The binder covers a mostly helical patch on the bacillithiol system redox-active protein YtxJ from Gracilimonas. One helical stretch offers charged side chains beside a leucine and an isoleucine, another offers a tyrosine and glutamines, and neighbouring loop and strand residues complete the surface. The binder is a nanobody, which meets this patch with its three variable loops, CDR1 to CDR3, and a little of its framework. All structures and outcomes here are computed predictions, and binding has not been measured.

Target sequence: MNFFKTLGNIFSNQGREEELTSSESGWNRVSSEKEVDEIILSSNHKTQVLYKHSTRCATSFFALQNLKSISEEKIKKTDFYLIDVIGQRNIAGYISQQLHVRHESPQVLILRDGKVVWHGSHHMVQTDNVVRYL

Starting nanobody: QVQLQESGGGLVQAGGSLRLSCAASGNIFSANSMGWYRQAPGKEREFVAAIFRSGSSSYADSVKGRFTISRDNAKNTVYLQMNSLKPEDTAVYYCASLAQQYWGQGTQVTVSS

Co-folded model of the target and the binder:
Amino acid sequence: MNFFKTLGNIFSNQGREEELTSSESGWNRVSSEKEVDEIILSSNHKTQVLYKHSTRCATSFFALQNLKSISEEKIKKTDFYLIDVIGQRNIAGYISQQLHVRHESPQVLILRDGKVVWHGSHHMVQTDNVVRYL
Amino acid sequence: QVQLQESGGGLVQAGGSLRLSCAASGNIFSANSMGWYRQAPGKEREFVAAIFRSGSSSYADSVKGRFTISRDNAKNTVYLQMNSLKPEDTAVYYCASLAQQYWGQGTQVTVSS
Repeated sequence: MNFFKTLGNIFSNQGREEELTSSESGWNRVSSEKEVDEIILSSNHKTQVLYKHSTRCATSFFALQNLKSISEEKIKKTDFYLIDVIGQRNIAGYISQQLHVRHESPQVLILRDGKVVWHGSHHMVQTDNVVRYL
Repeated sequence: QVQLQESGGGLVQAGGSLRLSCAASGNIFSANSMGWYRQAPGKEREFVAAIFRSGSSSYADSVKGRFTISRDNAKNTVYLQMNSLKPEDTAVYYCASLAQQYWGQGTQVTVSS
């Protein structure tokens, strides 16, 4: 499953097909504080991207639709996570608390070596900005 | 006031055990998942173990089965029980918040052969 089909399913935009296949290169869901902590630790070995998205805003989906410029090699070396800031307010808040980054939506945080190496919100949520830190 | 303070380091023979303690200020302890990191001479600092706010723990592969992390919420203290110590475990051990905003001063652990 390609990256954009996964995003489409999350936003309930269309009756889209299935998620990505064995490559596991699509967006993952985050369902607990424990999983946030595991993501922070995983960034010591593999770049982790957290995307805080509002399900009420198509701009978030549009801002990431150009991710096809990200090479398949970088996608395989990076884990991507989607946080629904409306349905998962506790998770969005926990991310802000643990990473010391003011909560905003849409917002991307990129983690490497246990630390946030970049974050951007609103109009800063663009493929060119994200790719620079992958 | 000291935010994170390690204790319990020292010299120990290979195969021996040590227990490290990290006393944390209450606001740091309650707000953060906590971890232990170590830095050997000439090497970069590396992750050792973490204890999440949920109570779950995670370990580096090099210490699994030998080290145990725990927390005592009443004492705002994180522990690292180190068993079956090896010379390669020799390092300065640091307590830190999981996202590394807060660090202790470190405690030396030396494992002699």

Residues are numbered sequentially along each chain, not by an antibody scheme. Each variant is built from, and compared with, the reference: the best design so far.

What does leucine in place of Gln100 do in CDR3?

The variant ranks worse and is dropped. The glutamine hydrogen-bonds to the backbone of target Asp113 and rests against Lys115, whereas leucine only grazes Asp113 and Gly114. Binder Ser33 also loses its backbone hydrogen bond to target Gln98. This spot probably suits a polar tip, which leucine lacks.

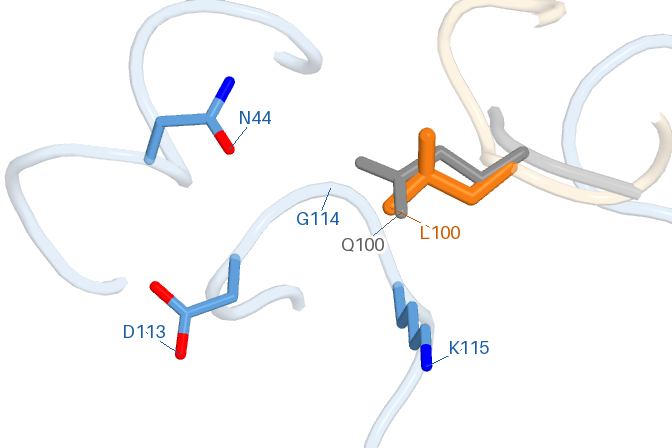
Leucine in place of Gln100 near target Asp113, Gly114 and Lys115, with the old side chain gray, the new one orange and target residues blue. Each close-up shows one of several predicted models, with close polar atoms joined by dashes; a bond that most other predictions lack is treated as absent in the text.

And next door, isoleucine in place of Gln101?

Predicted binding is improved, and this variant becomes the reference. Isoleucine gives up a hydrogen bond to the backbone of target Gln98, but keeps contact with His100 and adds Leu99, suggesting that nonpolar packing is worth more here. Elsewhere, binder Arg53 gains a salt bridge to target Glu33, and binder Ala99 settles against target Leu99.

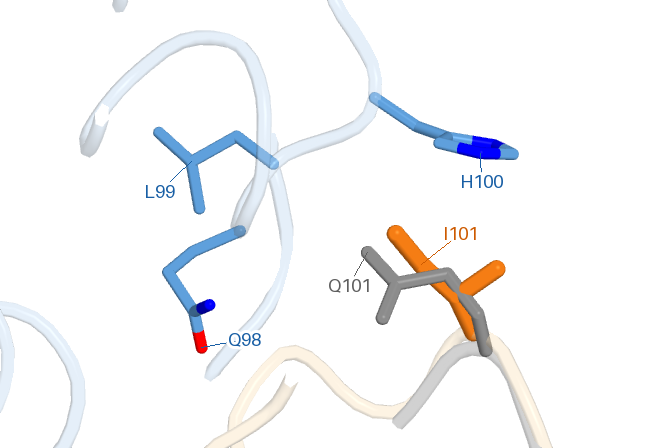
Isoleucine in place of Gln101, beside target Gln98, Leu99 and His100.

What about lysine in place of Ser56 in CDR2, with leucine in place of Ile101?

The pair ranks far worse and is discarded. In the reference, serine lies against target Lys34 and isoleucine against Leu99 and His100, but the variant cannot be placed reliably on the target. Repulsion between lysines is plausible, though leucine's different shape could also matter.

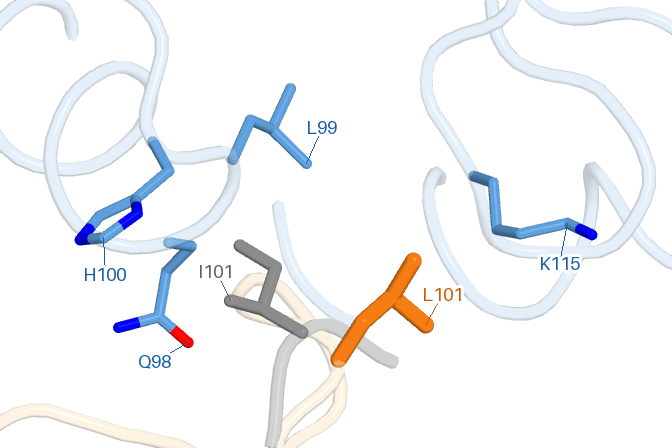
Leucine in place of Ile101, overlaid on the reference pose near target Leu99 and His100.

How does threonine in place of Ala50 fare in CDR2?

It is predicted to be very harmful, so alanine stays. Alanine's methyl group sits against target Leu41, and with threonine no dependable binding arrangement emerges. A larger, branched, partly polar side chain may fit poorly against that leucine.

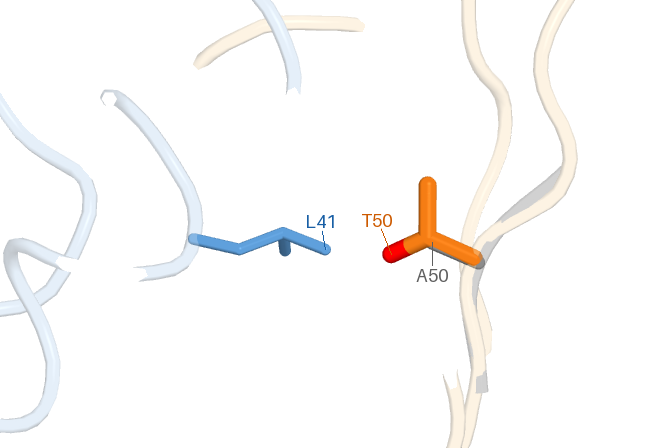
Threonine in place of Ala50, overlaid on the reference pose beside target Leu41.

What follows from histidine in place of Ser33 in CDR1 and tyrosine in place of Gln100?

Predicted binding is much weaker, and neither edit is kept. The reference serine hydrogen-bonds to target Asp37 and Tyr94, with a backbone hydrogen bond to Gln98, while the glutamine engages Asp113 and Lys115. The variant's position is uncertain; either ring might crowd out these polar contacts.

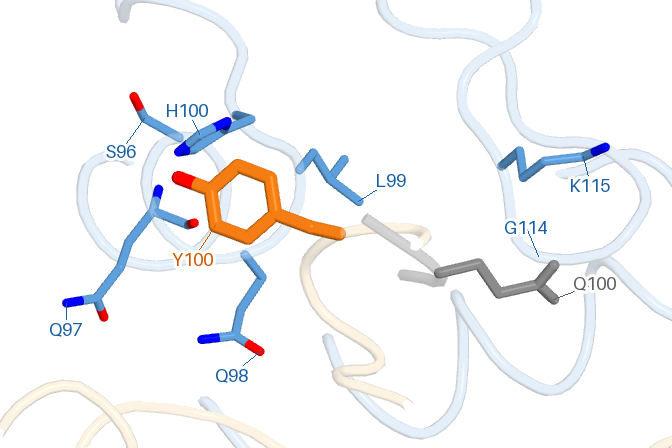
Tyrosine in place of Gln100, overlaid on the reference pose near target His100, Gly114 and Lys115.

What happens with glutamate in place of Ser54 in CDR2 and glycine in place of Ala99 in CDR3?

Together they are predicted to stabilize the complex, and both enter the reference. Glutamate lies against target Lys34, which serine only brushed, while binder Ser56 loses its packing there. Glycine trades alanine's contact with target Leu99 for glancing ones with Gln98, Leu99 and Gly114. Charge attraction or a freer CDR3 backbone could be responsible, but the edits are not tested separately.

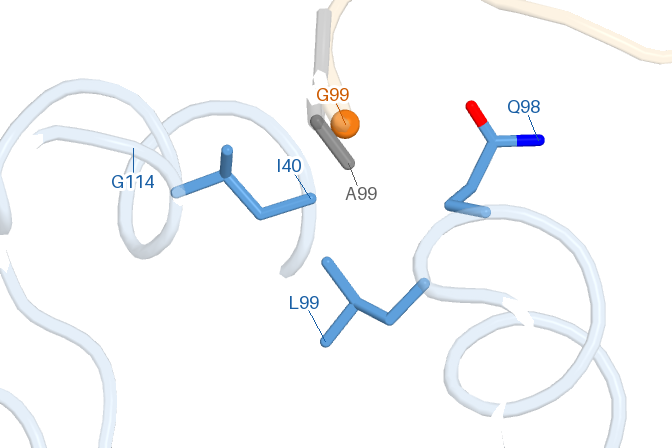
Glycine in place of Ala99, near target Ile40, Gln98, Leu99 and Gly114.

Does serine in place of Ala50 make a difference?

It ranks worse, and alanine is retained. Both residues touch target Leu41, so the contacts alone do not explain this. Since serine and threonine both fall short, a hydroxyl may be unwelcome against this nonpolar side chain.

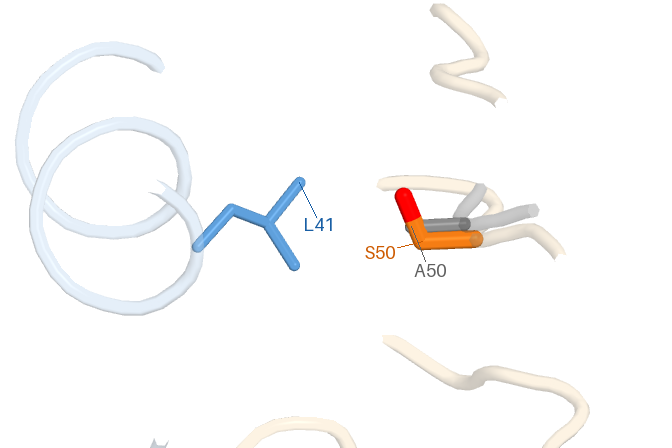
Serine in place of Ala50, beside target Leu41.

What comes of glycine in place of Ser33, with tyrosine in place of Arg53 in CDR2?

Predicted binding is sharply reduced, and the reference stands. No trustworthy complex is obtained. The edits remove both the hydroxyl that bonds to target Asp37 and Tyr94 and the arginine that pairs with Glu33, leans on Tyr94 and hydrogen-bonds to Gln97. Either loss might be decisive.

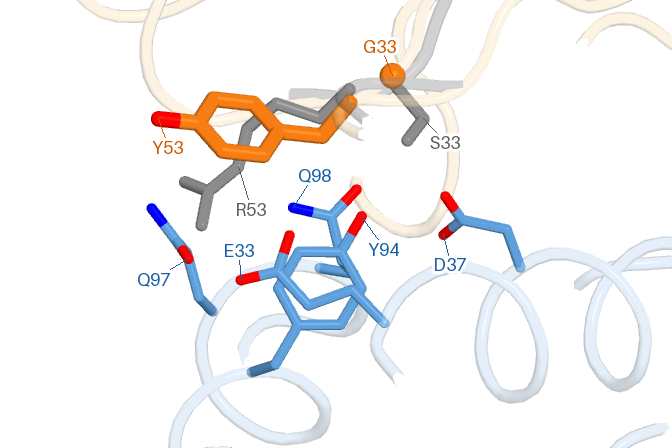
Glycine in place of Ser33 and tyrosine in place of Arg53, overlaid on the reference pose near target Glu33, Asp37 and Tyr94.

How about tyrosine in place of both Asn32 in CDR1 and Phe52 in CDR2?

This variant ranks better and takes over as the reference. Where asparagine merely skimmed target Gln97 and Gln98, Tyr32 packs against both and against His100, to which it also hydrogen-bonds. Binder Tyr52 keeps phenylalanine's contacts with target Lys34, Asp37, Glu38 and Leu41, while binder Arg53 loses its hydrogen bond to target Gln97. The new contacts are at position 32, but the gain belongs to the pair.

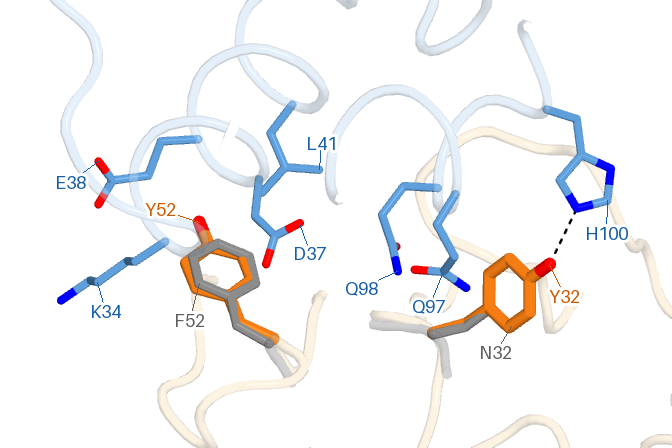
Tyrosine in place of Asn32 and Phe52, with target Lys34, Asp37, Glu38, Leu41, Gln97, Gln98 and His100.

What is the effect of glutamate in place of Tyr52?

The edit is predicted to destabilize the complex severely and is rejected. The tyrosine spans target Lys34, Asp37, Glu38 and Leu41; with glutamate, the binder has no convincing placement. Losing the ring probably costs packing, and the nearby target acids may repel the new charge.

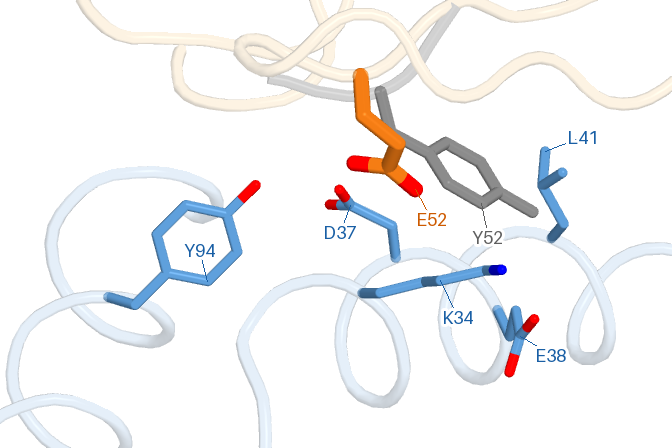
Glutamate in place of Tyr52, overlaid on the reference pose near target Lys34, Asp37, Glu38 and Leu41.

What if asparagine returns in place of Tyr32, alongside arginine in place of Gln100?

The variant ranks far worse and is set aside. In the reference, the tyrosine engages target Gln97, Gln98 and His100, and the glutamine meets Asp113 and Gly114. The new contacts cannot be determined. Earlier references manage with asparagine, which casts suspicion on arginine near target Lys115 without isolating it.

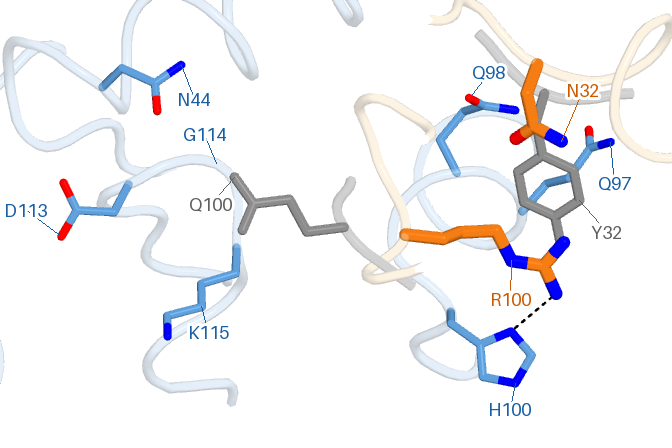
Asparagine in place of Tyr32 and arginine in place of Gln100, with target Gln97, His100, Asp113 and Lys115.

How does glutamate in place of Tyr52 fare with valine in place of Arg53?

Predicted binding is far weaker, so neither is adopted. The binder finds no reliable position, having lost both its ring over the target helix and the arginine that meets target Glu33 and Tyr94. Glutamate alone is already predicted to be very harmful, leaving valine's effect unknown.

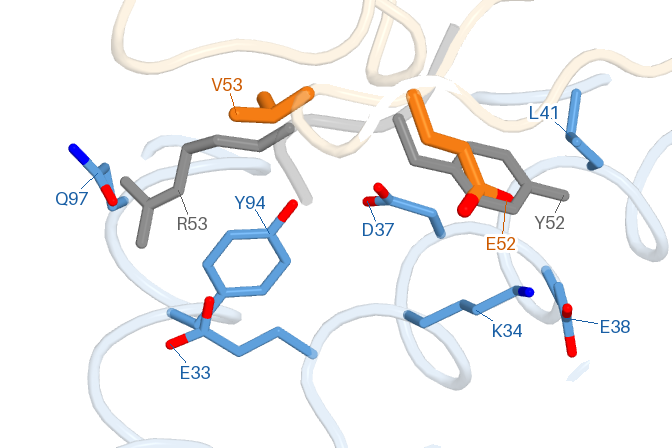
Glutamate in place of Tyr52 and valine in place of Arg53, with target Glu33, Asp37, Glu38 and Tyr94.

And tryptophan in place of Tyr52, with lysine in place of Arg53?

This pair ranks far worse, leaving the reference as it is. Local contacts survive: tryptophan covers the same target residues and adds a hydrogen bond to the Lys34 backbone, while lysine still meets Glu33 and Tyr94. In CDR1, Tyr32 gains a hydrogen bond to the backbone of target Gln97, but binder Ala31 loses its backbone bond to that residue, and binder Ser33 loses its bonds to target Tyr94 and Gln98. Chemically conservative edits may thus unsettle a neighbouring loop.

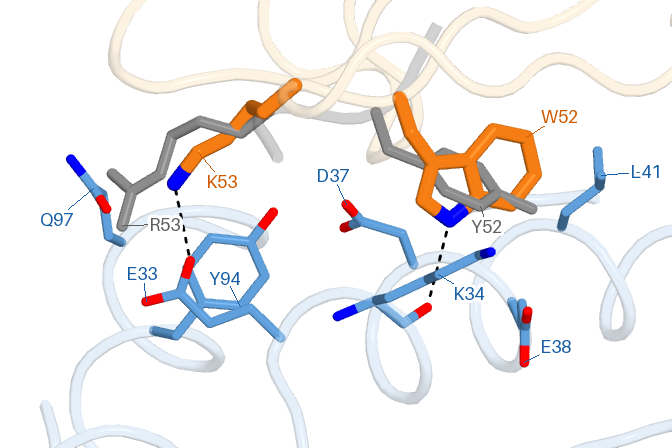
Tryptophan in place of Tyr52 and lysine in place of Arg53, with target Glu33, Lys34, Leu41 and Tyr94.

What does glutamine in place of Ser56 change?

Predicted binding is essentially unchanged, and serine stays. Glutamine reaches target Lys34, which serine hardly contacts, packing and hydrogen-bonding there. However, binder Glu54 now lies near the like-charged target Glu33, which may cancel any benefit.

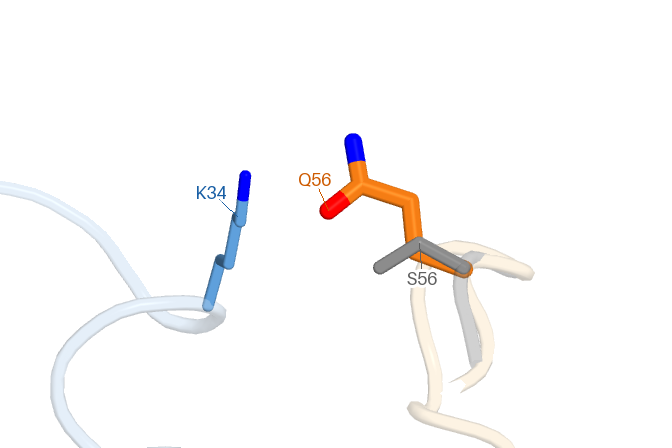
Glutamine in place of Ser56, beside target Lys34.

Where does glutamine in place of Tyr52 leave the design?

It ranks far worse, and tyrosine is kept. The binder shifts, and glutamine makes no lasting contact to replace the ring's hold on the helix. Hydrogen bonds from binder Ala31, Tyr32 and Ser33 to target Gln97, His100 and Tyr94, respectively, disappear. Because glutamine is neutral, ring loss seems damaging even without charge repulsion.

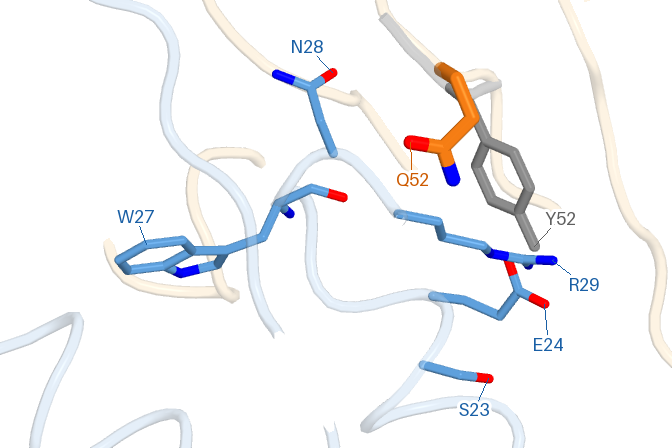
Glutamine in place of Tyr52, with the old binder overlaid on the new pose near target Ser23, Glu24, Trp27, Asn28 and Arg29.

What about threonine in place of Ala31 in CDR1, with aspartate in place of Glu54?

Predicted binding is reduced, and both are dropped. Threonine keeps alanine's backbone hydrogen bond to target Gln98 but exchanges the one to Gln97 for packing, while binder Tyr32 loses its packing there. Either acid at position 54 only grazes target Lys34, to which binder Ser56 gains a hydrogen bond. Crowding in CDR1 is a possible cause, though not an isolated one.

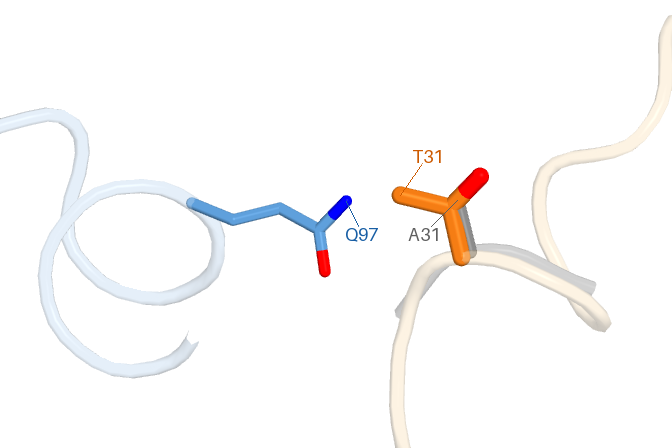
Threonine in place of Ala31, beside target Gln97.

What results from glycine in place of Ser56 and glutamate in place of Gly99?

The combination is predicted to be very harmful and is not carried forward. In the reference, serine lightly touches target Lys34, and glycine skims Ile40, Gln98, Leu99, Gly114 and Lys115. The variant's placement is unresolved, but glutamate may be too large and charged for that partly nonpolar space.

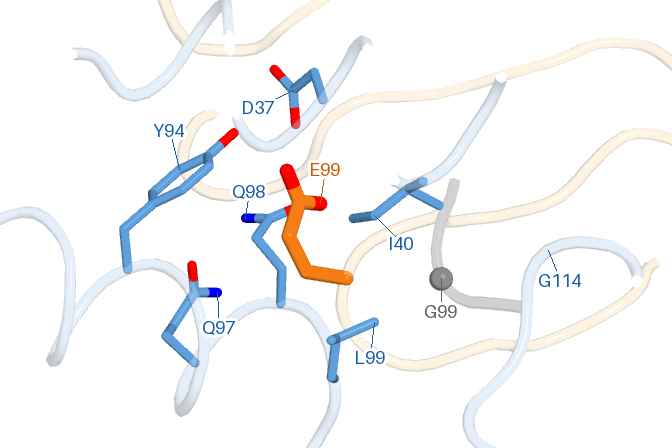
Glutamate in place of Gly99, overlaid on the reference pose near target Ile40, Gln98, Leu99 and Gly114.

How does serine in place of Tyr52 do with aspartate in place of Ser56?

Predicted binding is much weaker, and the reference holds. Aspartate turns a faint contact with target Lys34 into a salt bridge, but Ser52 only brushes target Asp37, giving up the ring's broad coverage. The new charge pair apparently cannot make up for that.

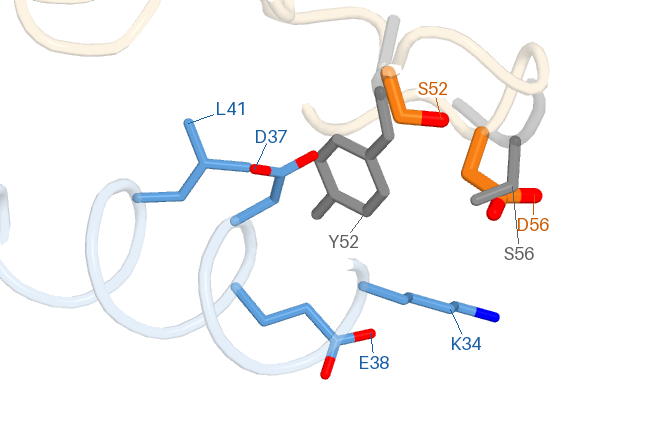
Serine in place of Tyr52 and aspartate in place of Ser56, with target Lys34, Asp37, Glu38 and Leu41.

Which design comes out best overall?

It carries Tyr32, Tyr52, Glu54, Gly99 and Ile101, ranks far better than the starting nanobody, and has a confidently predicted interface.

Final sequence: QVQLQESGGGLVQAGGSLRLSCAASGNIFSAYSMGWYRQAPGKEREFVAAIYREGSSSYADSVKGRFTISRDNAKNTVYLQMNSLKPEDTAVYYCASLGQIYWGQGTQVTVSS

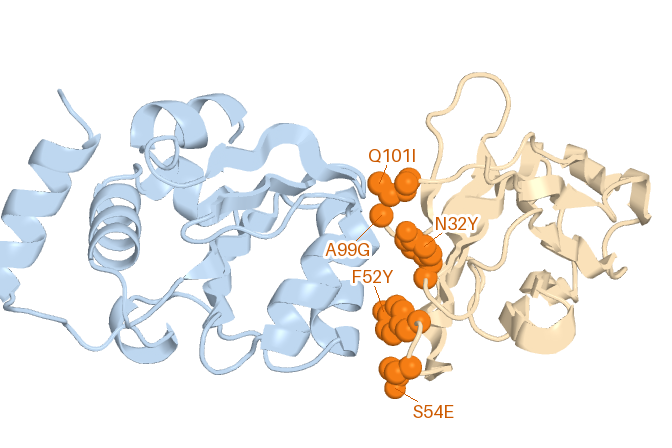
The final complex, with the target pale blue, the binder pale orange and side chains that differ from the start as orange spheres.

What does this target want from a binder?

The predictions favor tyrosine or phenylalanine at binder position 52, spread across target Lys34, Asp37, Glu38 and Leu41. Around that leucine they favor a small, nonpolar Ala50, flanked by binder Phe47 and Leu98, which are untested. Toward target His100, they favor hydrophobic Ile101, which also meets target Leu99, along with binder Tyr32, whose benefit is seen only in a pair. The unedited binder Tyr102 packs there too.

The favored polar contacts join binder Ser33 to target Asp37 and Tyr94, binder Arg53 to target Glu33, and binder Gln100 to the target Asp113 backbone. The best design also keeps positions 31 and 99 small, though that evidence, as for 33 and 53, comes from paired edits.

The predictions argue against removing the ring at 52, adding a hydroxyl at 50, putting leucine at 100, or disturbing CDR1's hydrogen bonds. Extra bonds from binder position 56 to target Lys34 bring no predicted gain in the variants that form them.